# Side-chain replacements in a minibinder against GFA

The target was GFA, the glutathione-dependent formaldehyde-activating protein from Sphingomonadales: MSLAAACLCGATRYILAEPIGDVVLCHCRQCRRANGGAFNVAVLAETANVRFEARDAVREFESSPGKYRAFCSRCGSPVYSRRDDLPGVLRLRGGLIDDLPPPRRLTEAYREDGWDWLA

The starting design was a 73-residue minibinder: QRLKRKLLLPAAEMEELMARIVAKLGVVPNPDDHEDYLADIRAFYADEAPNGKIVVTTQRVGDEPHLRIEIYN

Here is the predicted structure of the unmutated complex.
Amino acid sequence: MSLAAACLCGATRYILAEPIGDVVLCHCRQCRRANGGAFNVAVLAETANVRFEARDAVREFESSPGKYRAFCSRCGSPVYSRRDDLPGVLRLRGGLIDDLPPPRRLTEAYREDGWDWLA
Amino acid sequence: QRLKRKLLLPAAEMEELMARIVAKLGVVPNPDDHEDYLADIRAFYADEAPNGKIVVTTQRVGDEPHLRIEIYN
């Protein structure tokens, strides 16, 4: 089975093979700023399980040495992050994925740094 | 899910955890990149929570920040 994903404008799209990998929910300020939201939903994926149907608009920002944060250059949607010392692994931005199922393995982090009015 | 283990780690024990992550996983955690750091912690404890939740928070004990790790299974 597989899941479709797209950025806001549709210029960046991929198919993710199931089962999905680990998911991290992180409420820290770094994650909120990097993703423009109340928290990051990062879905761990091996690149072999991610088939891009369109990626020409993807650009990467090196946020620290060897760490890259990808976004769609047409609409700004965050797409994934990756690190050089983990080749073949992407951390996908879960908000782009249609019908993301509940993960088997979940990490929730830094909820105390989040906005308590969201509860 | 049931709470299996709760850890409350001061800075010295955080450093020991980082060393154990290097030994077990072959990666060097970066505490300044929270996304990577959290993923490395998750992978280190994967055997204890193969289908469970891990909760990570910062908790102060006195003036010292501690990393609290709750492992559910």
């Amino acid at each position: 089975m597989s899941l479709a994903a797209a950025c806001l404008c549709g210029a960046t799209r991929y198919i993710l093979a199931e089962p999905i990998g680990d998911v991290v929910l992180c409420h820290c300020r770094q994650c909120r700023r990097a993703n423009g939201g109340a928290f990051n939903v990062a879905v761990l994926a091996e690149t072999a399980n991610v088939r891009f149907e369109a990626r020409d608009a993807v650009r990467e920002f090196e946020s620290s040495p060897g760490k890259y944060r990808a976004f769609c250059s047409r609409c700004g949607s965050p797409v994934y992050s990756r690190r050089d010392d983990l080749p073949g692994v992407l951390r996908l931005r879960g908000g782009l994925i249609d019908d993301l199922p509940p993960p088997r393995r979940l990490t929730e982090a830094y909820r105390e740094d989040g906005w308590d009015w969201l509860a | 899910q049931r709470l299996k283990r709760k850890l409350l780690l001061p800075a010295a024990e955080m450093e020991e955890l980082m060393a154990r992550i290097v030994a077990k996983l072959g990666v060097v955690p970066n505490p300044d990149d929270h996304e990577d750091y959290l993923a490395d912690i998750r992978a280190f404890y994967a055997d204890e929570a193969p289908n469970g939740k891990i909760v990570v928070t910062t908790q102060r004990v006195g003036d010292e920040p501690h990393l609290r790790i709750e492992i559910y299974n």

At the site, the binder's second helix and the loop before it faced a basic patch formed by GFA's Lys67, Arg69, Arg83, Arg91 and Arg93. The binder's second strand ran alongside GFA's Leu106 to Tyr110, pairing backbone to backbone.

Every structure and outcome here is a computational prediction, and none was measured in an assay. Each round began from the running best, initially the starting design.

## Round 1: R42Y

The binder's Arg42, on the second helix, lay against GFA's Asp22 and the like-charged Arg105. R42Y was expected to lower affinity for the target and was not kept.

No reliable bound structure emerged, so contacts could not explain the result. Tyrosine removed the positive charge, but its rigid ring may have been hard to accommodate.

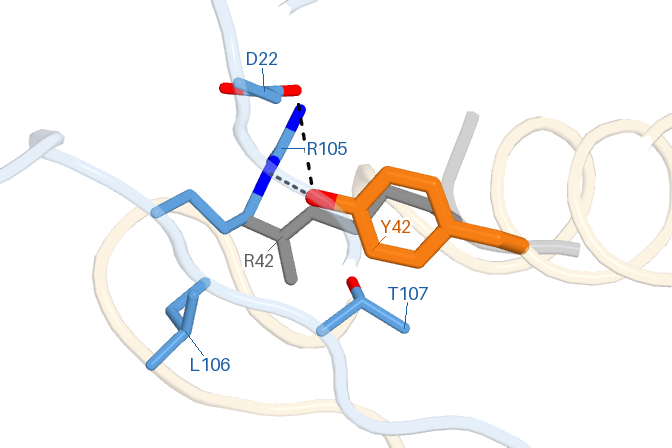
R42Y beside GFA's Asp22, Arg105, Leu106 and Thr107, with the old side chain in gray, the new one in orange and target residues in blue. Only one of the repeated predictions is pictured each time, with dashes for its possible hydrogen bonds; the text counts only contacts that most of the models share.

## Round 2: I54K

On the binder's second strand, Ile54 shared backbone hydrogen bonds with GFA's Leu106 and Glu108. With the running best as the baseline, I54K lowered predicted affinity and was set aside.

This variant could not be placed with confidence either. Lysine can make the same backbone bonds, so one possible cause was its positive charge near the target's Arg105.

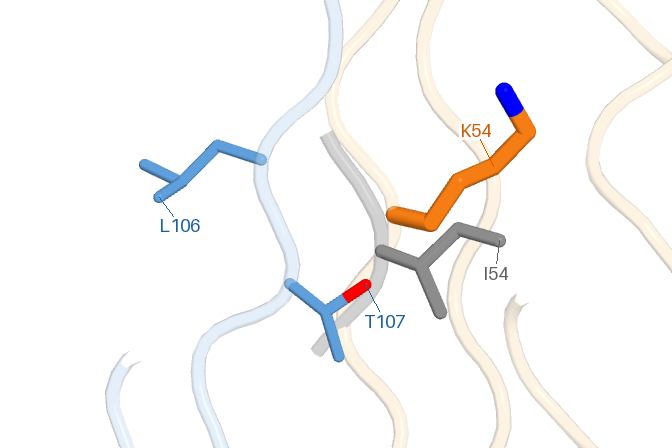
I54K laid onto the earlier design's pose, beside GFA's Leu106 and Thr107.

## Round 3: R42A

The binder's Arg42, still against GFA's Asp22 and Arg105, became alanine. What R42A produced was much tighter predicted binding, and the variant became the running best.

Ala42 rested on the target's Thr107. Elsewhere, the binder's Asp33 traded its salt bridges for a hydrogen bond to GFA's Ser64. Relief of repulsion from Arg105 may have helped, but tyrosine had also removed the charge, so small size probably mattered too.

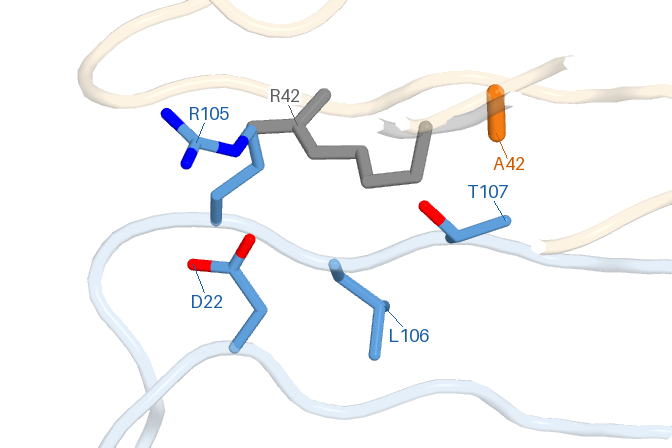
R42A with GFA's Asp22, Arg105, Leu106 and Thr107.

## Round 4: D32Y

Asp32, in the loop before the binder's second helix, made a backbone hydrogen bond to GFA's Gln30. D32Y was expected to lower affinity and was dropped.

Tyr32 kept that bond, so the local contacts offered no explanation. Losing a negative charge on the approach to a basic surface may have been the cost.

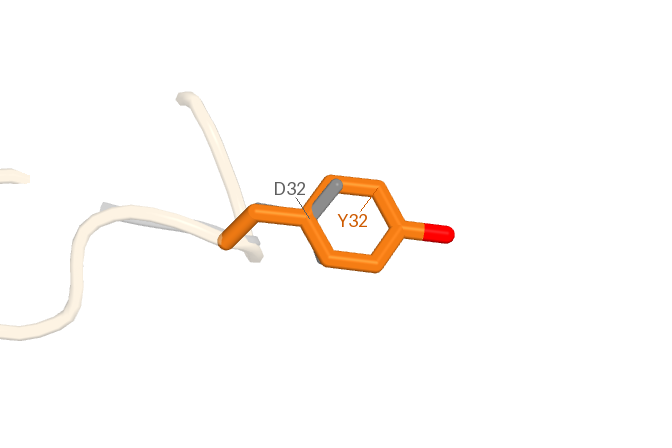
D32Y, with no target residue near enough to be drawn.

## Round 5: Y37F

The binder's Tyr37, on the second helix, only grazed GFA's Tyr110. Compared with the running best, Y37F reduced predicted affinity, so tyrosine stayed.

Phe37, lacking the hydroxyl, made the same marginal contact. The binder's Glu35 lost a hydrogen bond to GFA's Asn40 while its Asp33 regained salt bridges, a mixed picture with no clear cause for the decline.

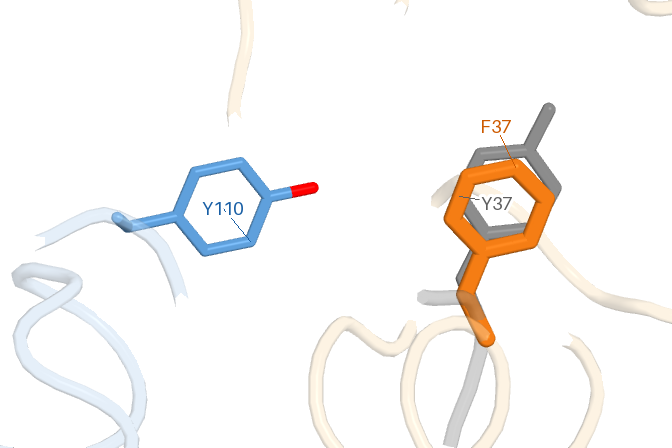
Y37F next to GFA's Tyr110.

## Round 6: V27W and I54Y

The binder's loop residue Val27 skimmed GFA's Arg83, Asp85 and Leu86, while its Ile54 paired with the target strand. Together, V27W and I54Y produced weaker predicted binding, and neither was kept.

Trp27 leaned on the target's Leu86, and Tyr54 reached its Arg105 and Thr107. The binder's Gly52 lost its backbone pairing with GFA's Arg104. The tyrosine may have disturbed the entry to the strand, though either ring could have been responsible.

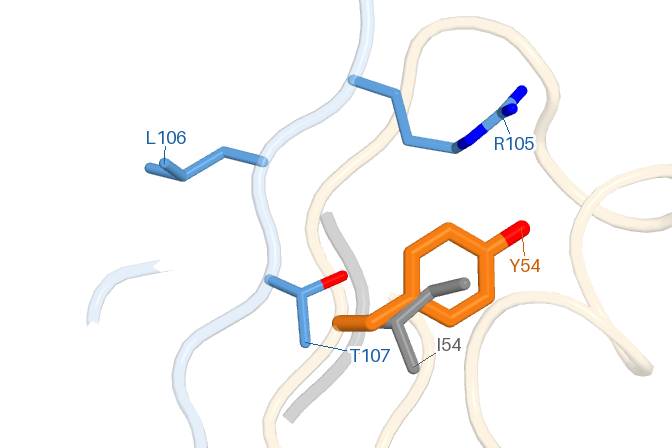
I54Y alongside GFA's Arg105, Leu106 and Thr107.

## Round 7: K53M

Lys53, on the binder's second strand, touched GFA's Leu106 and formed a salt bridge with its Glu108. K53M was expected to lower affinity, leaving the running best unchanged.

Met53 still lay against Glu108, but without the charge pairing or the Leu106 contact. Losing those interactions was a plausible cost in this version of the design.

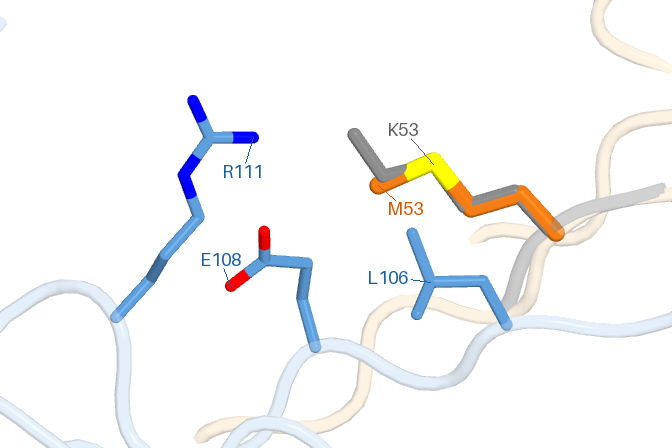
K53M near GFA's Leu106, Glu108 and Arg111.

## Round 8: Y37F and L38A

On the binder's second helix, Tyr37 brushed GFA's Tyr110, and Leu38 sat against GFA's Ala109 and Tyr110. Relative to the running best, Y37F with L38A raised predicted affinity. Both were carried forward alongside R42A.

Phe37 and Ala38 made only faint contact, but the binder's Thr57 gained a hydrogen bond and its Arg68 a salt bridge, both to GFA's Glu112. Since Y37F alone had been unfavorable in the same background, the gain pointed to L38A. A shorter side chain may have let the surrounding interface settle.

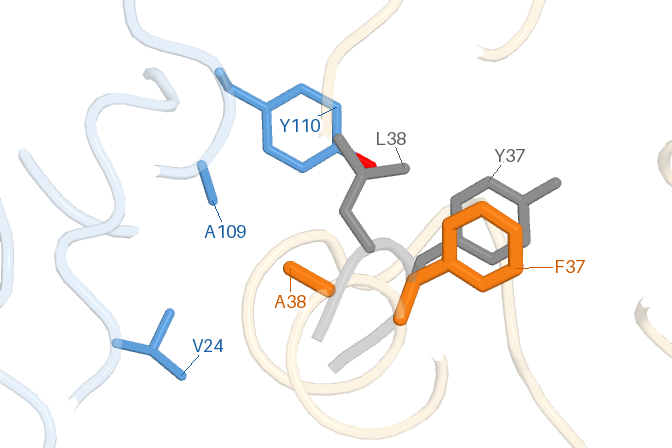
L38A and Y37F facing GFA's Val24, Ala109 and Tyr110.

## Round 9: V56I

The binder's Val56, on the second strand, shared backbone hydrogen bonds with GFA's Glu108 and Tyr110. What V56I produced was essentially unaltered predicted binding, and valine stayed.

Ile56 preserved those bonds and added contact with the target's Thr107 and Ala109. Both side chains are beta-branched and suit strands, which probably mattered more than the extra packing.

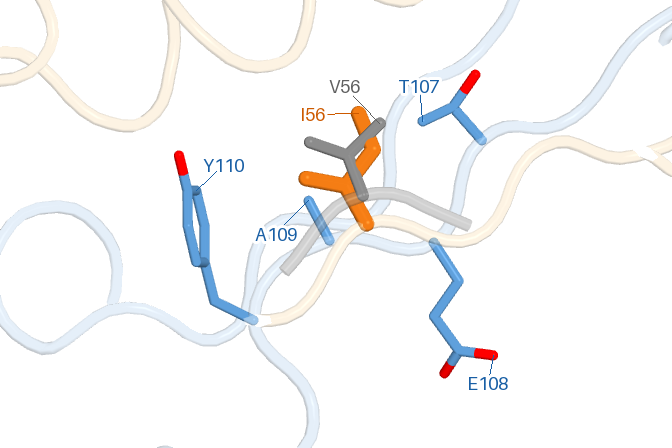
V56I beside GFA's Thr107, Glu108, Ala109 and Tyr110.

## Round 10: D33A and D36S

The binder's loop residue Asp33 formed a salt bridge with GFA's Lys67, while its helix residue Asp36 bridged to GFA's Lys67, Arg83 and Arg91. D33A with D36S was expected to lower affinity and was not adopted.

Ala33 hardly reached the target, and Ser36 offered just a hydrogen bond to Lys67. Removing acids from this basic patch was the likely cost, though their shares could not be separated.

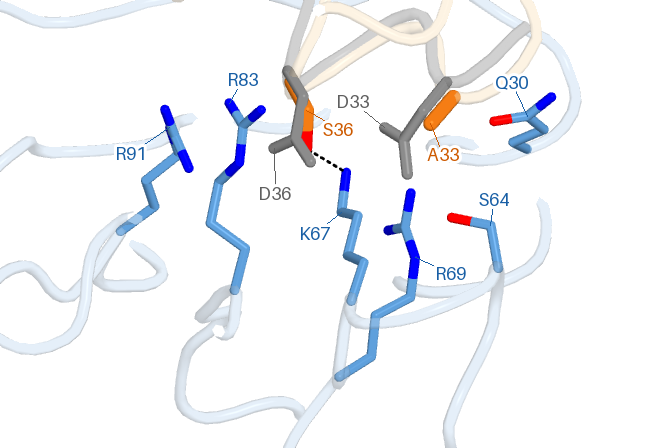
D36S and D33A among GFA's Gln30, Ser64, Lys67, Arg69, Arg83 and Arg91.

## Round 11: I54Q

The binder's Ile54 now touched GFA's Thr107 besides pairing with its Leu106 and Glu108. Against the running best, I54Q kept predicted affinity near baseline, and isoleucine remained.

Gln54 retained all these contacts. The position evidently tolerated a neutral polar side chain, suggesting that lysine's earlier difficulty involved its charge. The bond between the binder's Gly52 and GFA's Arg104 disappeared without apparent cost, making its loss a weak explanation for round 6.

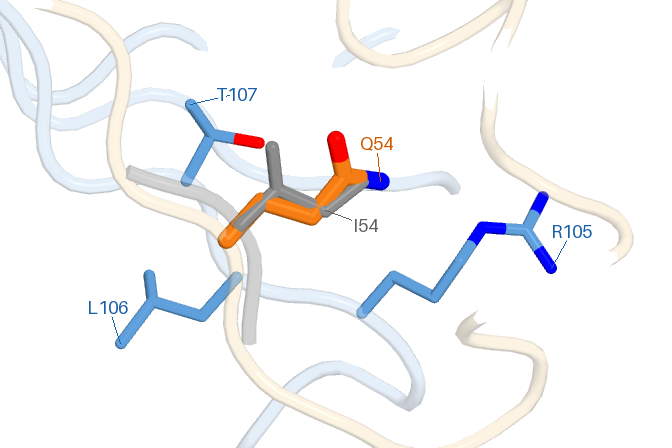
I54Q with GFA's Arg105, Leu106 and Thr107.

## Round 12: V27K and T58I

The binder's Val27 rested on GFA's Leu86, and its Thr58, on the second strand, just reached GFA's Tyr110. V27K and T58I together produced weaker modelled binding and were discarded.

Ile58 made fuller contact with Tyr110. Lys27 still touched Leu86 but brought a positive charge close to the target's Arg83 and Arg91. Repulsion was a reasonable suspect, although neither replacement was tested alone.

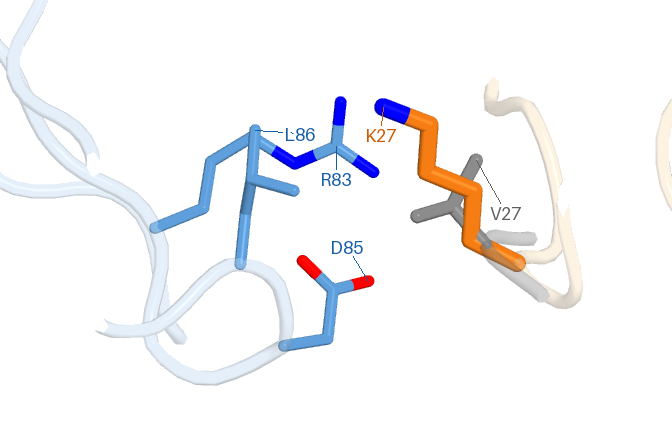
V27K near GFA's Arg83, Asp85 and Leu86.

## Round 13: H34E and A49Q

His34, on the binder's second helix, lay against GFA's Cys28 and Tyr110. The binder's loop residue Ala49 made a backbone hydrogen bond to GFA's Arg105. H34E with A49Q was expected to lower affinity and was left behind.

Both new residues kept those contacts, and Glu34 added a hydrogen bond to the target's Gln30. A ring may have suited Cys28 and Tyr110 better than a carboxylate, or the lost contact between the binder's Ala46 and GFA's Arg105 may have mattered.

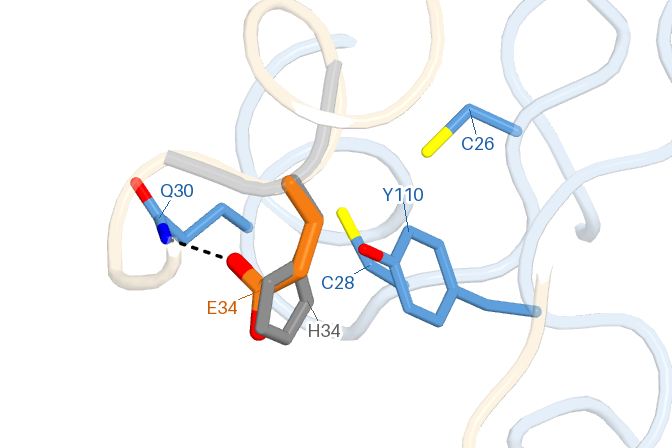
H34E among GFA's Cys26, Cys28, Gln30 and Tyr110.

## Round 14: A42H and I54L

The binder's Ala42 and Ile54 both touched GFA's Thr107, from helix and strand respectively. With the running best as the baseline, A42H with I54L lowered computed affinity, and neither was retained.

Leu54 reproduced isoleucine's contacts. His42 spread across much more of the target, hydrogen bonding to its Asp22, Arg105 and Thr107. Crowding would fit alanine's advantage over arginine and tyrosine here, though leucine's weaker preference for strands could also have contributed.

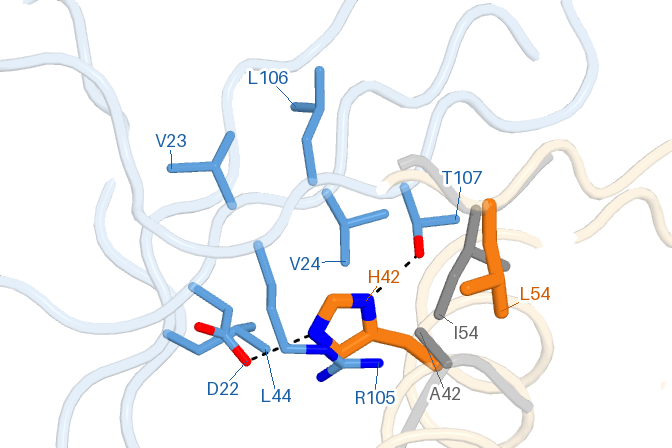
A42H and I54L with nearby GFA residues, including Asp22, Val24, Arg105 and Thr107.

## Round 15: K53L

In the running best, the binder's Lys53 now only skirted GFA's Leu106 and Glu108. What K53L produced was about the same predicted binding, so lysine stayed.

Leu53 settled against Leu106. Unlike methionine in round 7, it displaced no salt bridge, which may explain the difference, although both the side chain and the background differed.

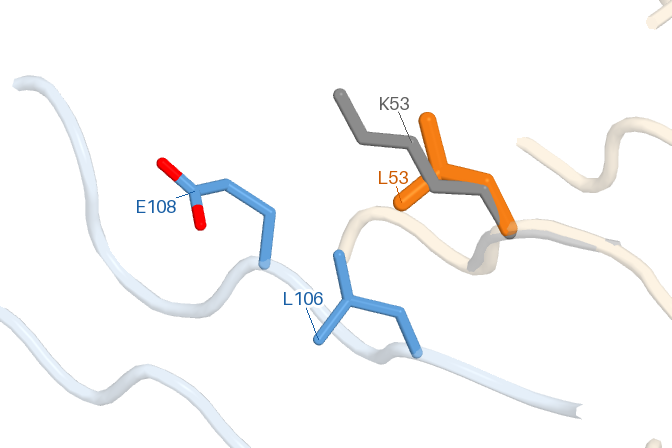
K53L beside GFA's Leu106 and Glu108.

## Round 16: F37Y and A38R

The binder's Phe37 lightly touched GFA's Tyr110, and its Ala38 grazed GFA's Val24, Thr107, Ala109 and Tyr110. F37Y with A38R was expected to lower affinity sharply and was rejected.

Tyr37 stayed peripheral. Arg38 pressed against Ala109 and Tyr110 and formed a salt bridge with the target's Glu112, which lost its bonds to the binder's Thr57 and Arg68. Because tyrosine had been preferred in round 5, a bulky, charged side chain at 38 was the likelier cause.

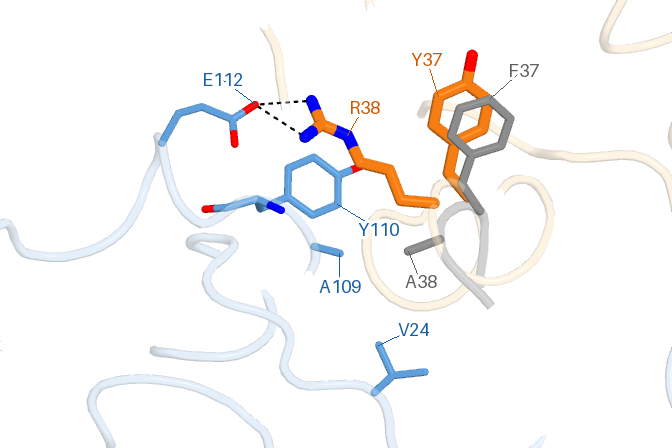
A38R and F37Y with GFA's Val24, Ala109, Tyr110 and Glu112.

## Round 17: D36L and A49L

The binder's Asp36 held salt bridges to GFA's Lys67, Arg83 and Arg91, and its Ala49 made a backbone bond to GFA's Arg105. Against the running best, D36L with A49L greatly lowered predicted affinity and was not kept.

Leu49 preserved its bond and added contact with Arg105. Leu36 touched the same basic residues as aspartate but could not balance their charge. That probably drove the decline, although the pair left room for a contribution from Leu49.

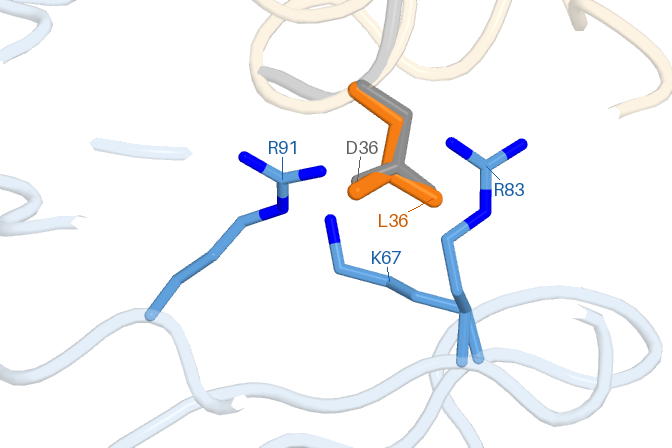
D36L amid GFA's Lys67, Arg83 and Arg91.

## Round 18: D36Y and A39R

The binder's Asp36 sat in the basic patch, while its Ala39, a helical turn away, scarcely reached GFA's Val24 and Arg91. What D36Y and A39R produced was far weaker predicted binding, and the running best stood.

Tyr36 made broad contact and hydrogen bonded to the target's Ser81, but aspartate's salt bridges were gone, as was the one from the binder's Asp40 to GFA's Arg83. Arg39 lay against Arg91. Removing an acid while adding a base probably spoiled the charge match.

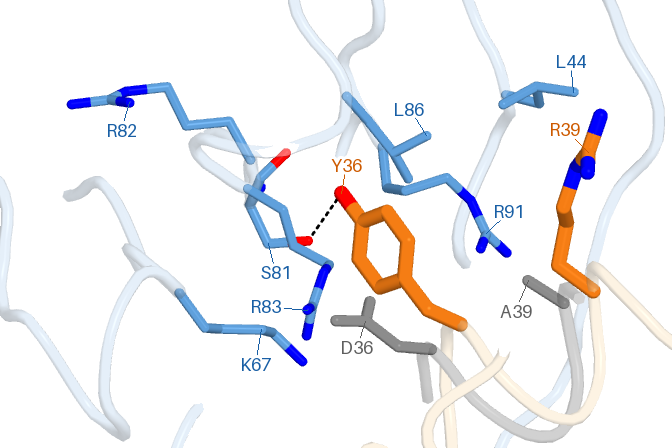
D36Y and A39R with surrounding GFA residues, including Lys67, Ser81, Arg83 and Arg91.

## Round 19: A38I and I54Y

The binder's Ala38 sat loosely by GFA's Ala109 and Tyr110, while its Ile54 paired with the target strand and touched Thr107 there. A38I with I54Y was expected to lower affinity and was not adopted.

Ile38 met Ala109 and Tyr110 much as leucine had, and Tyr54 extended to GFA's Arg105. The binder's Ala49, Asn51 and Gly52 lost hydrogen bonds to GFA's Arg104 or Arg105. Extra bulk at either position may have shifted that loop.

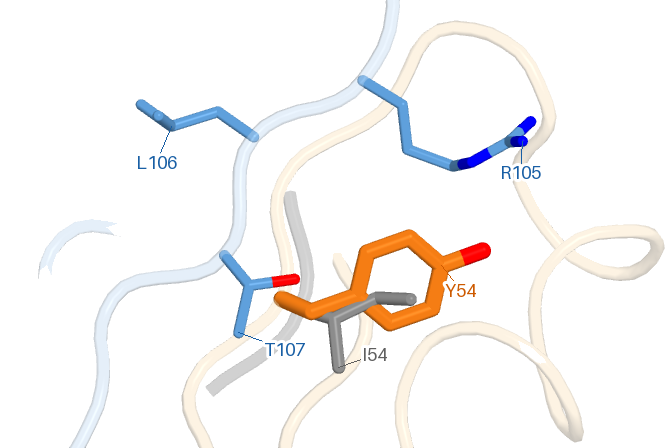
I54Y next to GFA's Arg105, Leu106 and Thr107.

## The best design overall

The design from round 8, carrying Y37F, L38A and R42A, finished as the running best and was predicted to bind far more tightly than the start.

Its sequence was: QRLKRKLLLPAAEMEELMARIVAKLGVVPNPDDHEDFAADIAAFYADEAPNGKIVVTTQRVGDEPHLRIEIYN

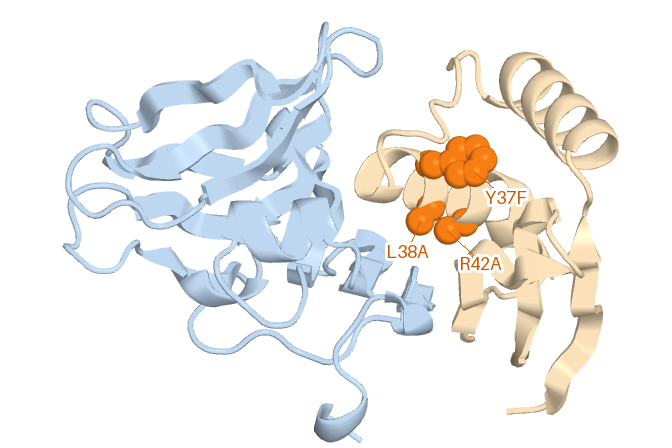
The whole final complex, with GFA in pale blue, the binder in pale orange and the side chains changed by Y37F, L38A and R42A as orange spheres.

## What GFA wants from a binder

The predictions favored acids facing GFA's basic patch. The binder's Asp36 bridged to the target's Lys67, Arg83 and Arg91, supported on the binder side by Asp33, Glu35 and Asp40. Every variant lacking Asp36 fared worse, though each carried a second replacement. Variants that placed a positive charge at binder position 27 or 39, or tyrosine in place of Asp32, also fell behind.

They also favored small side chains where the helix met the target strand. Alanine did best at binder positions 38 and 42, and larger residues appeared only in lower-ranked designs, even when they made more contacts. The binder's His34 remained against GFA's Cys28 and Tyr110, while its Phe37 came along with no demonstrated benefit of its own.

Along the strand, backbone pairing from binder positions 54 and 56 carried the modelled interface and allowed some latitude: isoleucine or glutamine at 54, valine or isoleucine at 56, and lysine or leucine at 53. Lysine at 54 and methionine at 53 were disfavored, as were both pairs containing Tyr54. Overall, the predictions favored keeping the strand paired, meeting the basic patch with acids, and avoiding bulk at 38 and 42.